User: What surface of the target, a Peptidase M15A C-terminal domain-containing protein, does this minibinder cover?

Target: MSKYFTLPELLHSDVAIRNKIENLPSFEQVENLNLLANTILDKIREKYGSPIRVTSGFRNLAVNAFVKGAKNSQHCVGKAADLQPYRGTVKDLFNCIEGMVKRGELEVGQLIDEYNYSWVHVSLPDYNHHNQILHLR

Starting binder: QRLSRAQIQQIYEDAGFPPEQARRLARATADYTEAEVREFARRLLRFRRENGESELDYLIALYASR

Predicted complex (target, then binder):
Amino acid sequence: MSKYFTLPELLHSDVAIRNKIENLPSFEQVENLNLLANTILDKIREKYGSPIRVTSGFRNLAVNAFVKGAKNSQHCVGKAADLQPYRGTVKDLFNCIEGMVKRGELEVGQLIDEYNYSWVHVSLPDYNHHNQILHLR
Amino acid sequence: QRLSRAQIQQIYEDAGFPPEQARRLARATADYTEAEVREFARRLLRFRRENGESELDYLIALYASR
Repeated sequence: MSKYFTLPELLHSDVAIRNKIENLPSFEQVENLNLLANTILDKIREKYGSPIRVTSGFRNLAVNAFVKGAKNSQHCVGKAADLQPYRGTVKDLFNCIEGMVKRGELEVGQLIDEYNYSWVHVSLPDYNHHNQILHLR
Repeated sequence: QRLSRAQIQQIYEDAGFPPEQARRLARATADYTEAEVREFARRLLRFRRENGESELDYLIALYASR
């Protein structure tokens, strides 16, 4: 059970609401979101010590196409979330998570600084991604 | 052999879902085989155990709105 994150929060999409897109996950994708929240997001929240905003969680294929997301985005299968802290900087949050990964306190698929610390992207490990740390501009 | 909607609903009720939830689930899974219904029921009961009743109610209402 996630201590800090709810299913409505992880499914919320302003893009979907504004454009009348039904952002409905499959139950398998709900199970992925539950795993993401319980094994990654809660640990990040505990370590960071203050509230973290989920700016983008699950995106169905229609939402993802609308925002011009990558075709194989981990958001489309419920395995990724984009984060911003309410207190401190995005860089502070990124550095916190990076430290956890390097110390072996947290396993991720990808940890990404997107658009020069505009937000932090984290995802579940999978066959192709394990503790991959990226800085994208 | 396909199950009727009432037969599917009874499987969910027997698994421990309240009648109103079981009705919604039977509608959402009307095309499921008996094996698929029983498997889905087990996964939903696990979800309820891990996330609580209000998260499950939200999920079922979300699927029922389709």

Model: It covers a mostly hydrophobic patch formed by target L7, P8, L24, F27 and V30, using its third and fourth helices. All structures and gains or losses in binding here are computed, and none is confirmed by measurement. Each trial changes the best binder so far, called the template, and is compared with it.

User: R43→K: good idea or bad idea for binding?

Model: Good idea: predicted affinity rises, and K43 joins the template. Lysine rests against target F27 as arginine does, but gives up the salt bridge to target E31. The contacts don't explain the gain.

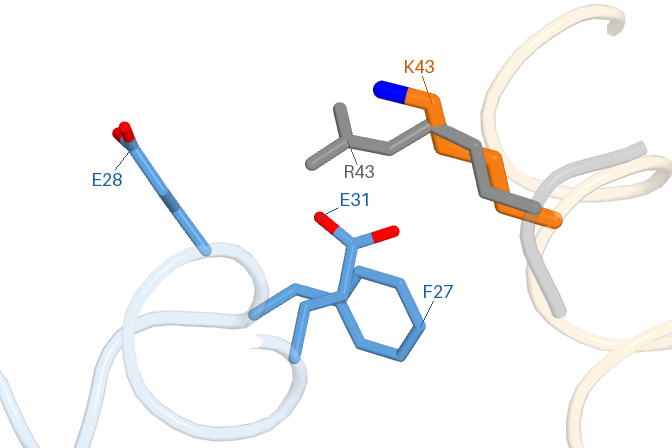
R43→K near target F27 and E31, with the old side chain gray, the new one orange and target residues blue. Each close-up shows one of several predicted models, with close polar atoms joined by dashes; some don't hold up in repeat predictions, and the text doesn't count them.

User: Is N51→R predicted to strengthen or weaken binding?

Model: Predicted to weaken it, so the template stays. This third-helix position keeps its hydrogen bond to target N34, now packs against it, and switches its backbone partner from target M1 to F5. Binder E50 gains a bond to target N34, but binder F47 and E55 lose target M1, which may outweigh that.

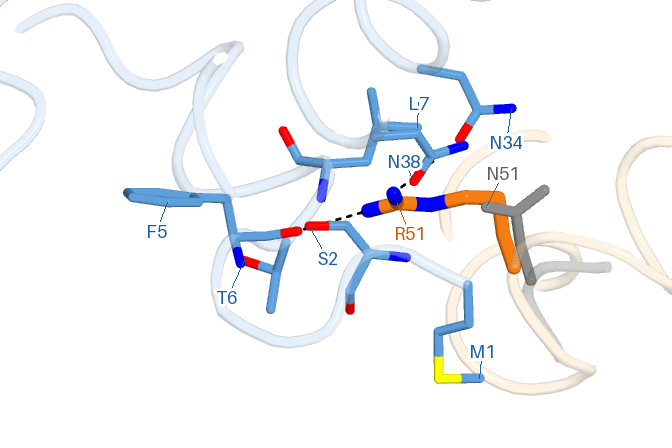
N51→R near target M1, F5 and N34.

User: After N51→R/Y63→F, does the binder attach better?

Model: No, it is predicted to attach far less well. R51 now lies near target K3, another positive charge. F63, on the fourth helix, trades target L24 for F27 and lacks the hydroxyl for tyrosine's bonds to the backbone of target P25 and F27. Comparison with the previous trial suggests Y63→F adds a cost here.

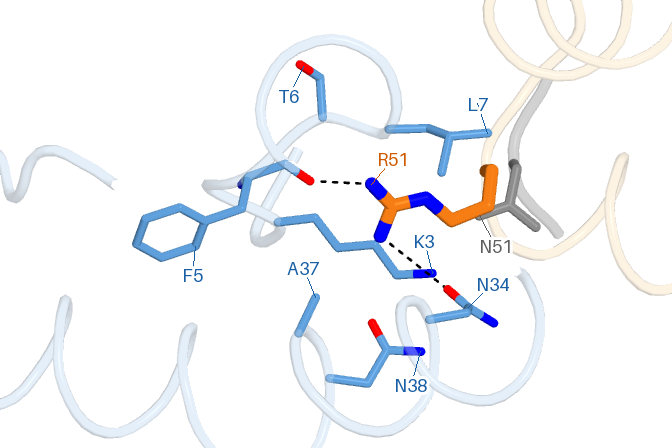
N51→R near target K3, F5 and N34.

User: Is L59→I/Y63→F a good or bad idea?

Model: Bad idea: predicted binding drops sharply, with no reliable placement of the binder. In the template, L59 touches target L7, F27 and V30, while Y63 bonds to the target backbone. Reshaping one contact while removing those bonds may be too much for this template.

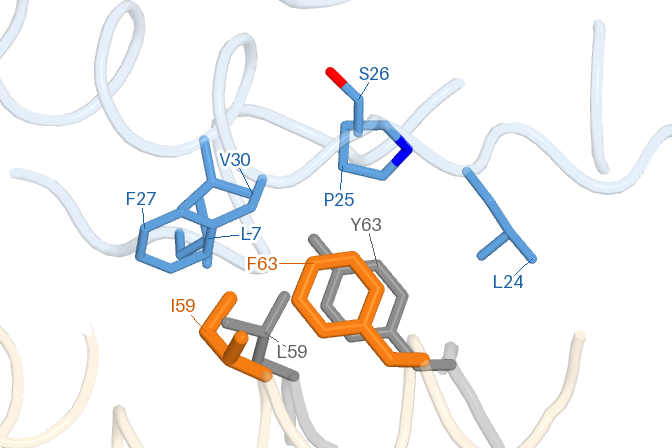
L59→I/Y63→F near target L7, P25, F27 and V30.

User: Does F47→I/N51→R strengthen or weaken binding?

Model: It is predicted to strengthen it, and both changes enter the template. I47 keeps target F27 and exchanges target M1 and V30 for N34. R51, though near target K3, lies against target L7 and hydrogen-bonds to target N34, N38 and the F5 backbone. Binder E50 gains bonds to target K3 and N34. Since N51→R alone loses, the smaller residue one helical turn away may let arginine settle better.

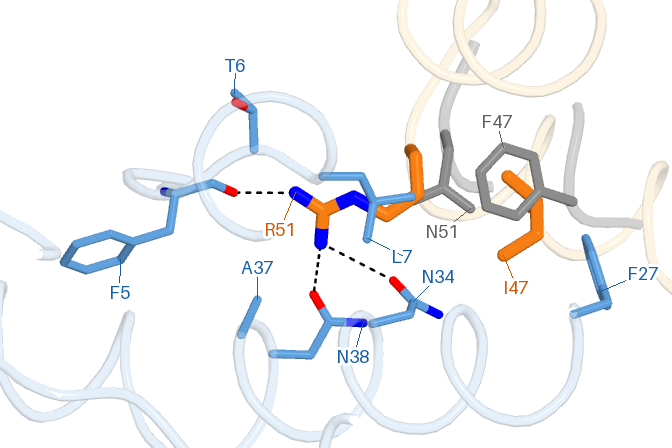
F47→I/N51→R near target F5, L7, F27, N34 and N38.

User: Does the binder hold on better with E50→I/R66→E?

Model: No, its predicted hold is far weaker, and no dependable pose emerges. Isoleucine cannot replace E50's side-chain hydrogen bond to target N34. At the binder's tail, R66 touches target L24 and forms a salt bridge with target E22, which glutamate would tend to repel. Either change could be responsible.

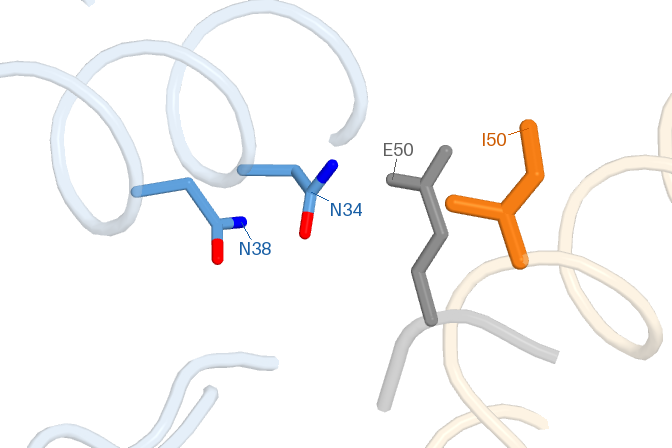
E50→I near target N34 and N38.

User: R51→N/E55→D: good or bad for binding?

Model: Bad: computed affinity falls steeply. Of arginine's contacts, N51 retains only the bond to target N34. D55 still bonds to the backbone of target L7 but leaves target T6 and P8, and binder E50 loses its bonds too. A new salt bridge from binder R46 to target E31 apparently cannot offset the thinner network.

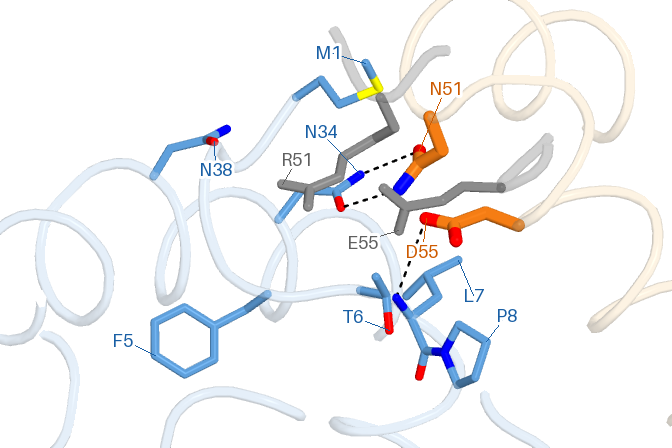
R51→N/E55→D near target T6, L7, P8 and N34.

User: Should L59→D make binding stronger or weaker?

Model: Much weaker, by prediction, with no trustworthy bound structure. L59 sits against target L7 and V30. Burying aspartate among those hydrocarbon side chains would strip water from a charge without offering it a partner, a likely reason for the loss.

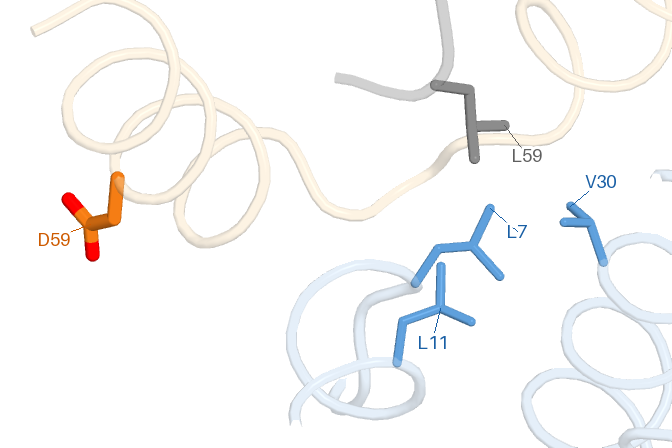
L59→D laid onto the template's pose, near target L7, L11 and V30.

User: Does K43→W/Y63→L improve attachment?

Model: No, modelled attachment is weaker, and the binder sits differently. Position 43 moves from target F27 to L11, L24, P25 and V30, bonding to the P25 backbone. Position 63 loses its backbone bonds and moves from target L24 and F27 to L7 and P8. The bulky tryptophan may encourage this rearrangement, but neither change is tested alone.

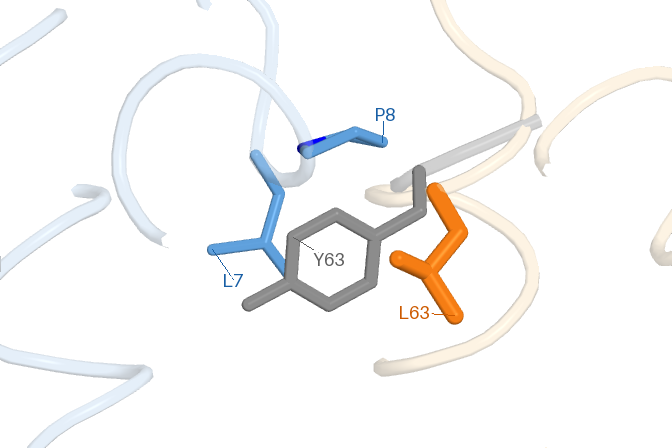
Y63→L near target L7 and P8, with the old binder laid onto the new pose.

User: Good idea or bad idea: K43→Y/L62→Y?

Model: Bad idea: expected binding drops a long way, and the binder's position becomes uncertain. In the template, K43 meets target F27 and L62 meets target L24. The larger rings may not fit there, though there are no reliable new contacts to confirm that.

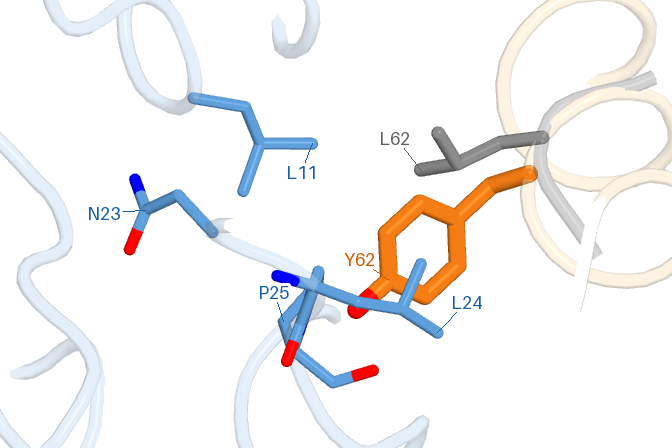
L62→Y laid onto the template's pose, near target L11, L24 and P25.

User: Which way does K43→R/Y58→D move binding?

Model: It is predicted to weaken it greatly, leaving no convincing pose. Restoring arginine beside target F27 undoes an earlier gain, while aspartate removes the ring that covers target P8. Aromatic rings pack well against proline, so losing Y58 plausibly contributes.

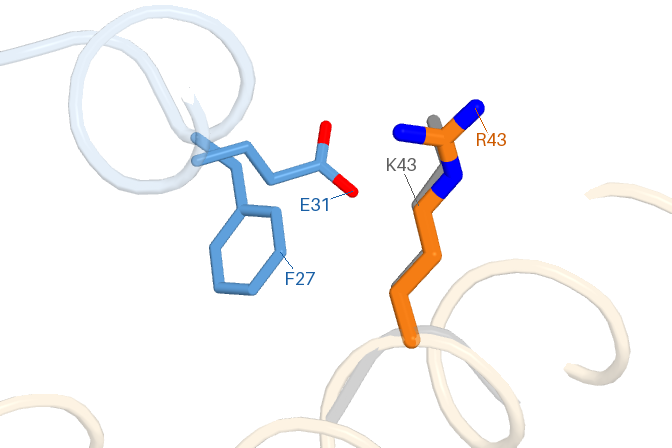
K43→R laid onto the template's pose, near target F27 and E31.

User: After R51→K/R66→H, is attachment any better?

Model: No, it is predicted to be far poorer, and the docking is unresolved. Lysine keeps the charge but lacks the branched group that lets R51 bond to target F5, N34 and N38 together. Histidine, shorter and mostly neutral, is unlikely to preserve R66's salt bridge to target E22. Both losses may matter.

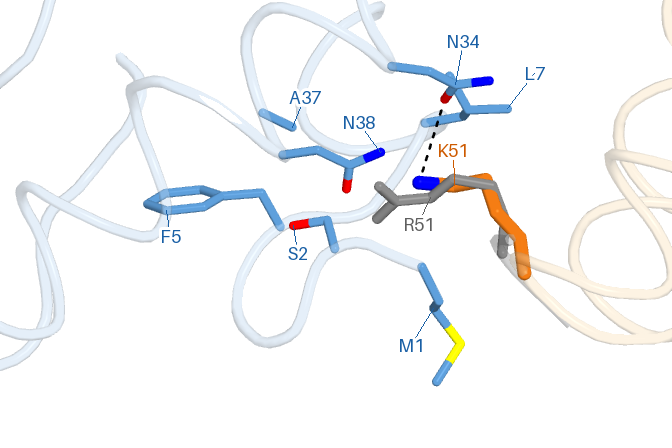
R51→K near target F5, L7, N34 and N38.

User: Is I47→E/R66→A a good move or a bad one?

Model: A bad one: predicted affinity plunges, with no clear binding arrangement. Glutamate puts a charge where I47 meets target F27 and N34, and alanine is too short to replace R66 against target E22 and L24. This trial cannot separate the two effects.

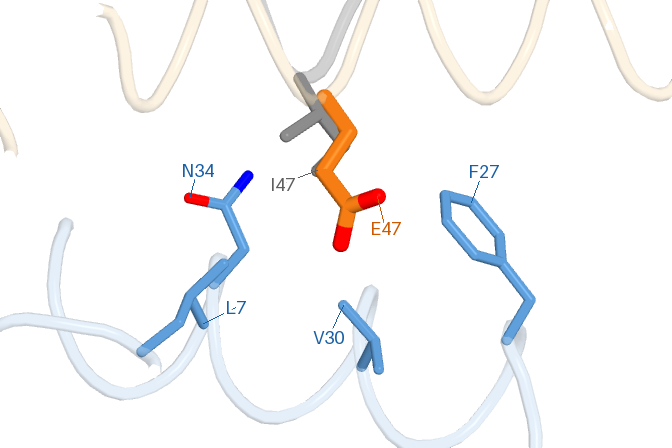
I47→E laid onto the template's pose, near target F27, V30 and N34.

User: On the current template, does L59→I/Y63→F strengthen or weaken binding?

Model: It is predicted to strengthen it, and both changes are carried forward. I59 keeps target L7 and V30 and adds F27. F63 gives up target L24 and tyrosine's backbone bonds, lying against target S26, F27 and V30, while binder E50 loses its bond to target K3. The same pair loses heavily without F47→I/N51→R, so those changes may anchor the binder or make room for this hydrophobic packing.

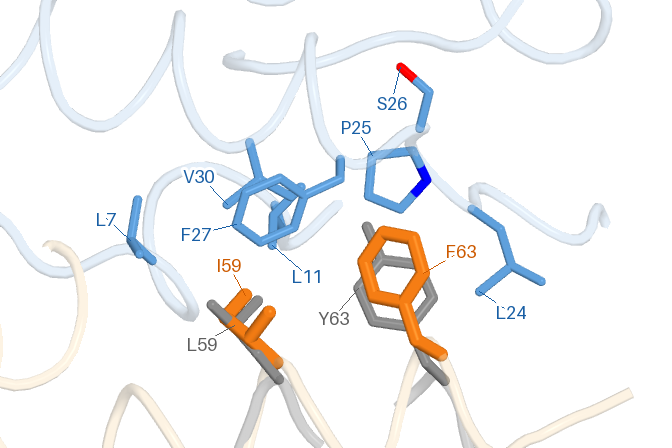
L59→I/Y63→F near target L7, S26, F27 and V30.

User: Does the binder attach better after Y58→E?

Model: No, it is expected to attach much less well. E58 still touches target P8, but the binder shifts: target F27 leaves binder K43, L44 and I47 for binder Y32, E36 and E39. Tyrosine's broad ring may help keep the helices aligned on the patch.

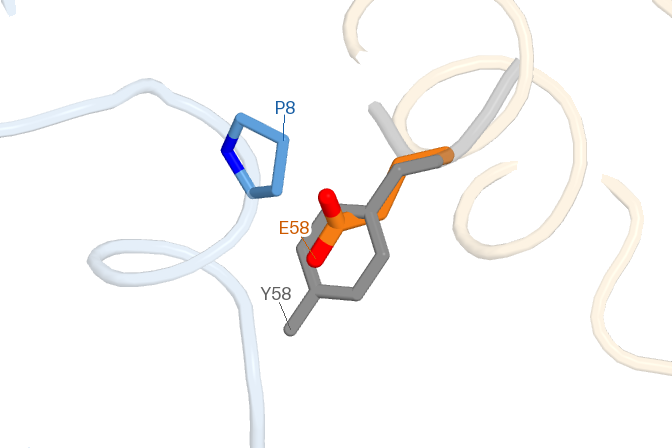
Y58→E near target P8, with the old binder laid onto the new pose.

User: And Y58→M, good idea or bad?

Model: Bad idea: modelled binding falls heavily, and no pose is credible. Methionine is hydrophobic but flexible, without the flat face Y58 presents to target P8. Together with the glutamate result, this suggests that shape matters here and hydrophobicity alone is insufficient.

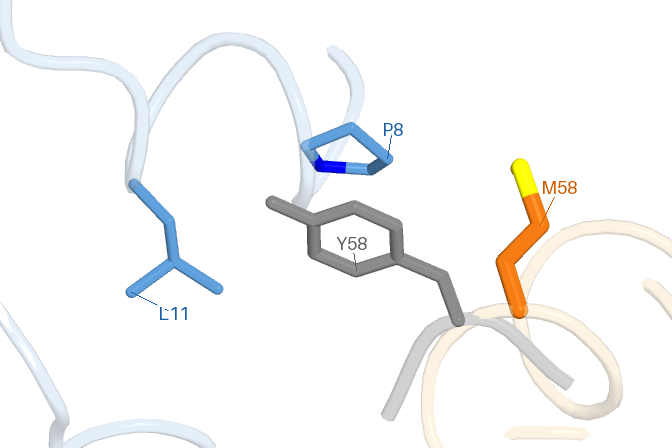
Y58→M laid onto the template's pose, near target P8 and L11.

User: Is F40→V/F63→L expected to tighten or loosen binding?

Model: Expected to loosen it considerably. Both smaller residues still reach target F27, but L63 exchanges target S26 and V30 for P25. Target F27 also loses binder K43 and I47 and meets binder T29 and Y32 instead. One or both phenylalanines probably help seat that target ring.

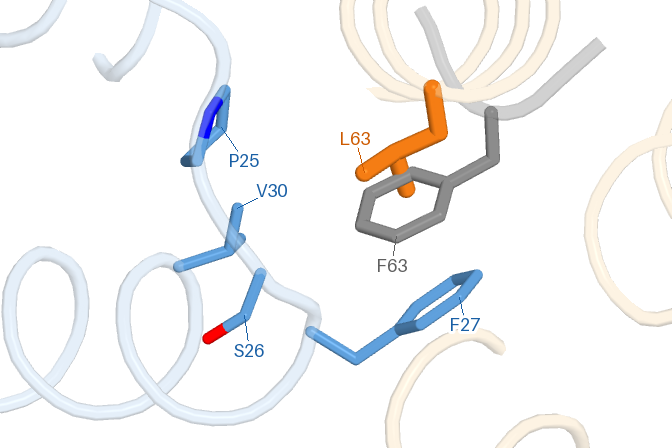
F63→L near target P25, S26, F27 and V30.

User: Which design comes out best overall?

Model: The one carrying R43→K/F47→I/N51→R/L59→I/Y63→F. Its predicted binding is far better than the starting binder's, and its interface is modelled with confidence.

Final binder: QRLSRAQIQQIYEDAGFPPEQARRLARATADYTEAEVREFARKLLRIRRERGESELDYIIALFASR

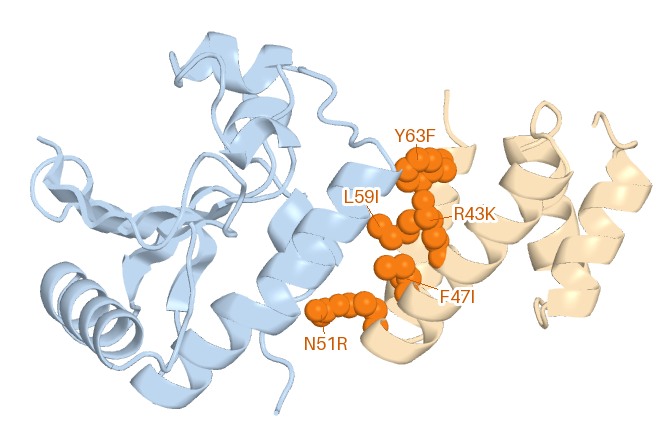
The whole final complex, with the target pale blue, the binder pale orange and side chains that differ from the start as orange spheres.

User: What does this target want from a binder?

Model: The predictions favor a hydrophobic cradle around target F27, built from binder F40, L44, I47, I59 and F63, with lysine preferred to arginine at 43. I59 and F63 also cover target V30. On the flanks, they favor tyrosine at binder position 58 against target P8, and retain L62 against target L24 and P25.

At the polar edge, they favor long hydrogen-bonding side chains: binder E50 and R51 reach target N34 and N38, while R51 and E55 bond to the backbone of target F5 and L7, respectively. These preferences depend on context, since R51 appears in a gain only alongside I47, and I59 with F63 only once both are present.

The predictions argue against aspartate at binder position 59 and against replacing Y58. Large rings at 43 and 62, a charge at 47, smaller residues at 40 and 63, a shortened polar network and replacement of R66 also look unfavorable, though that evidence comes only from paired changes.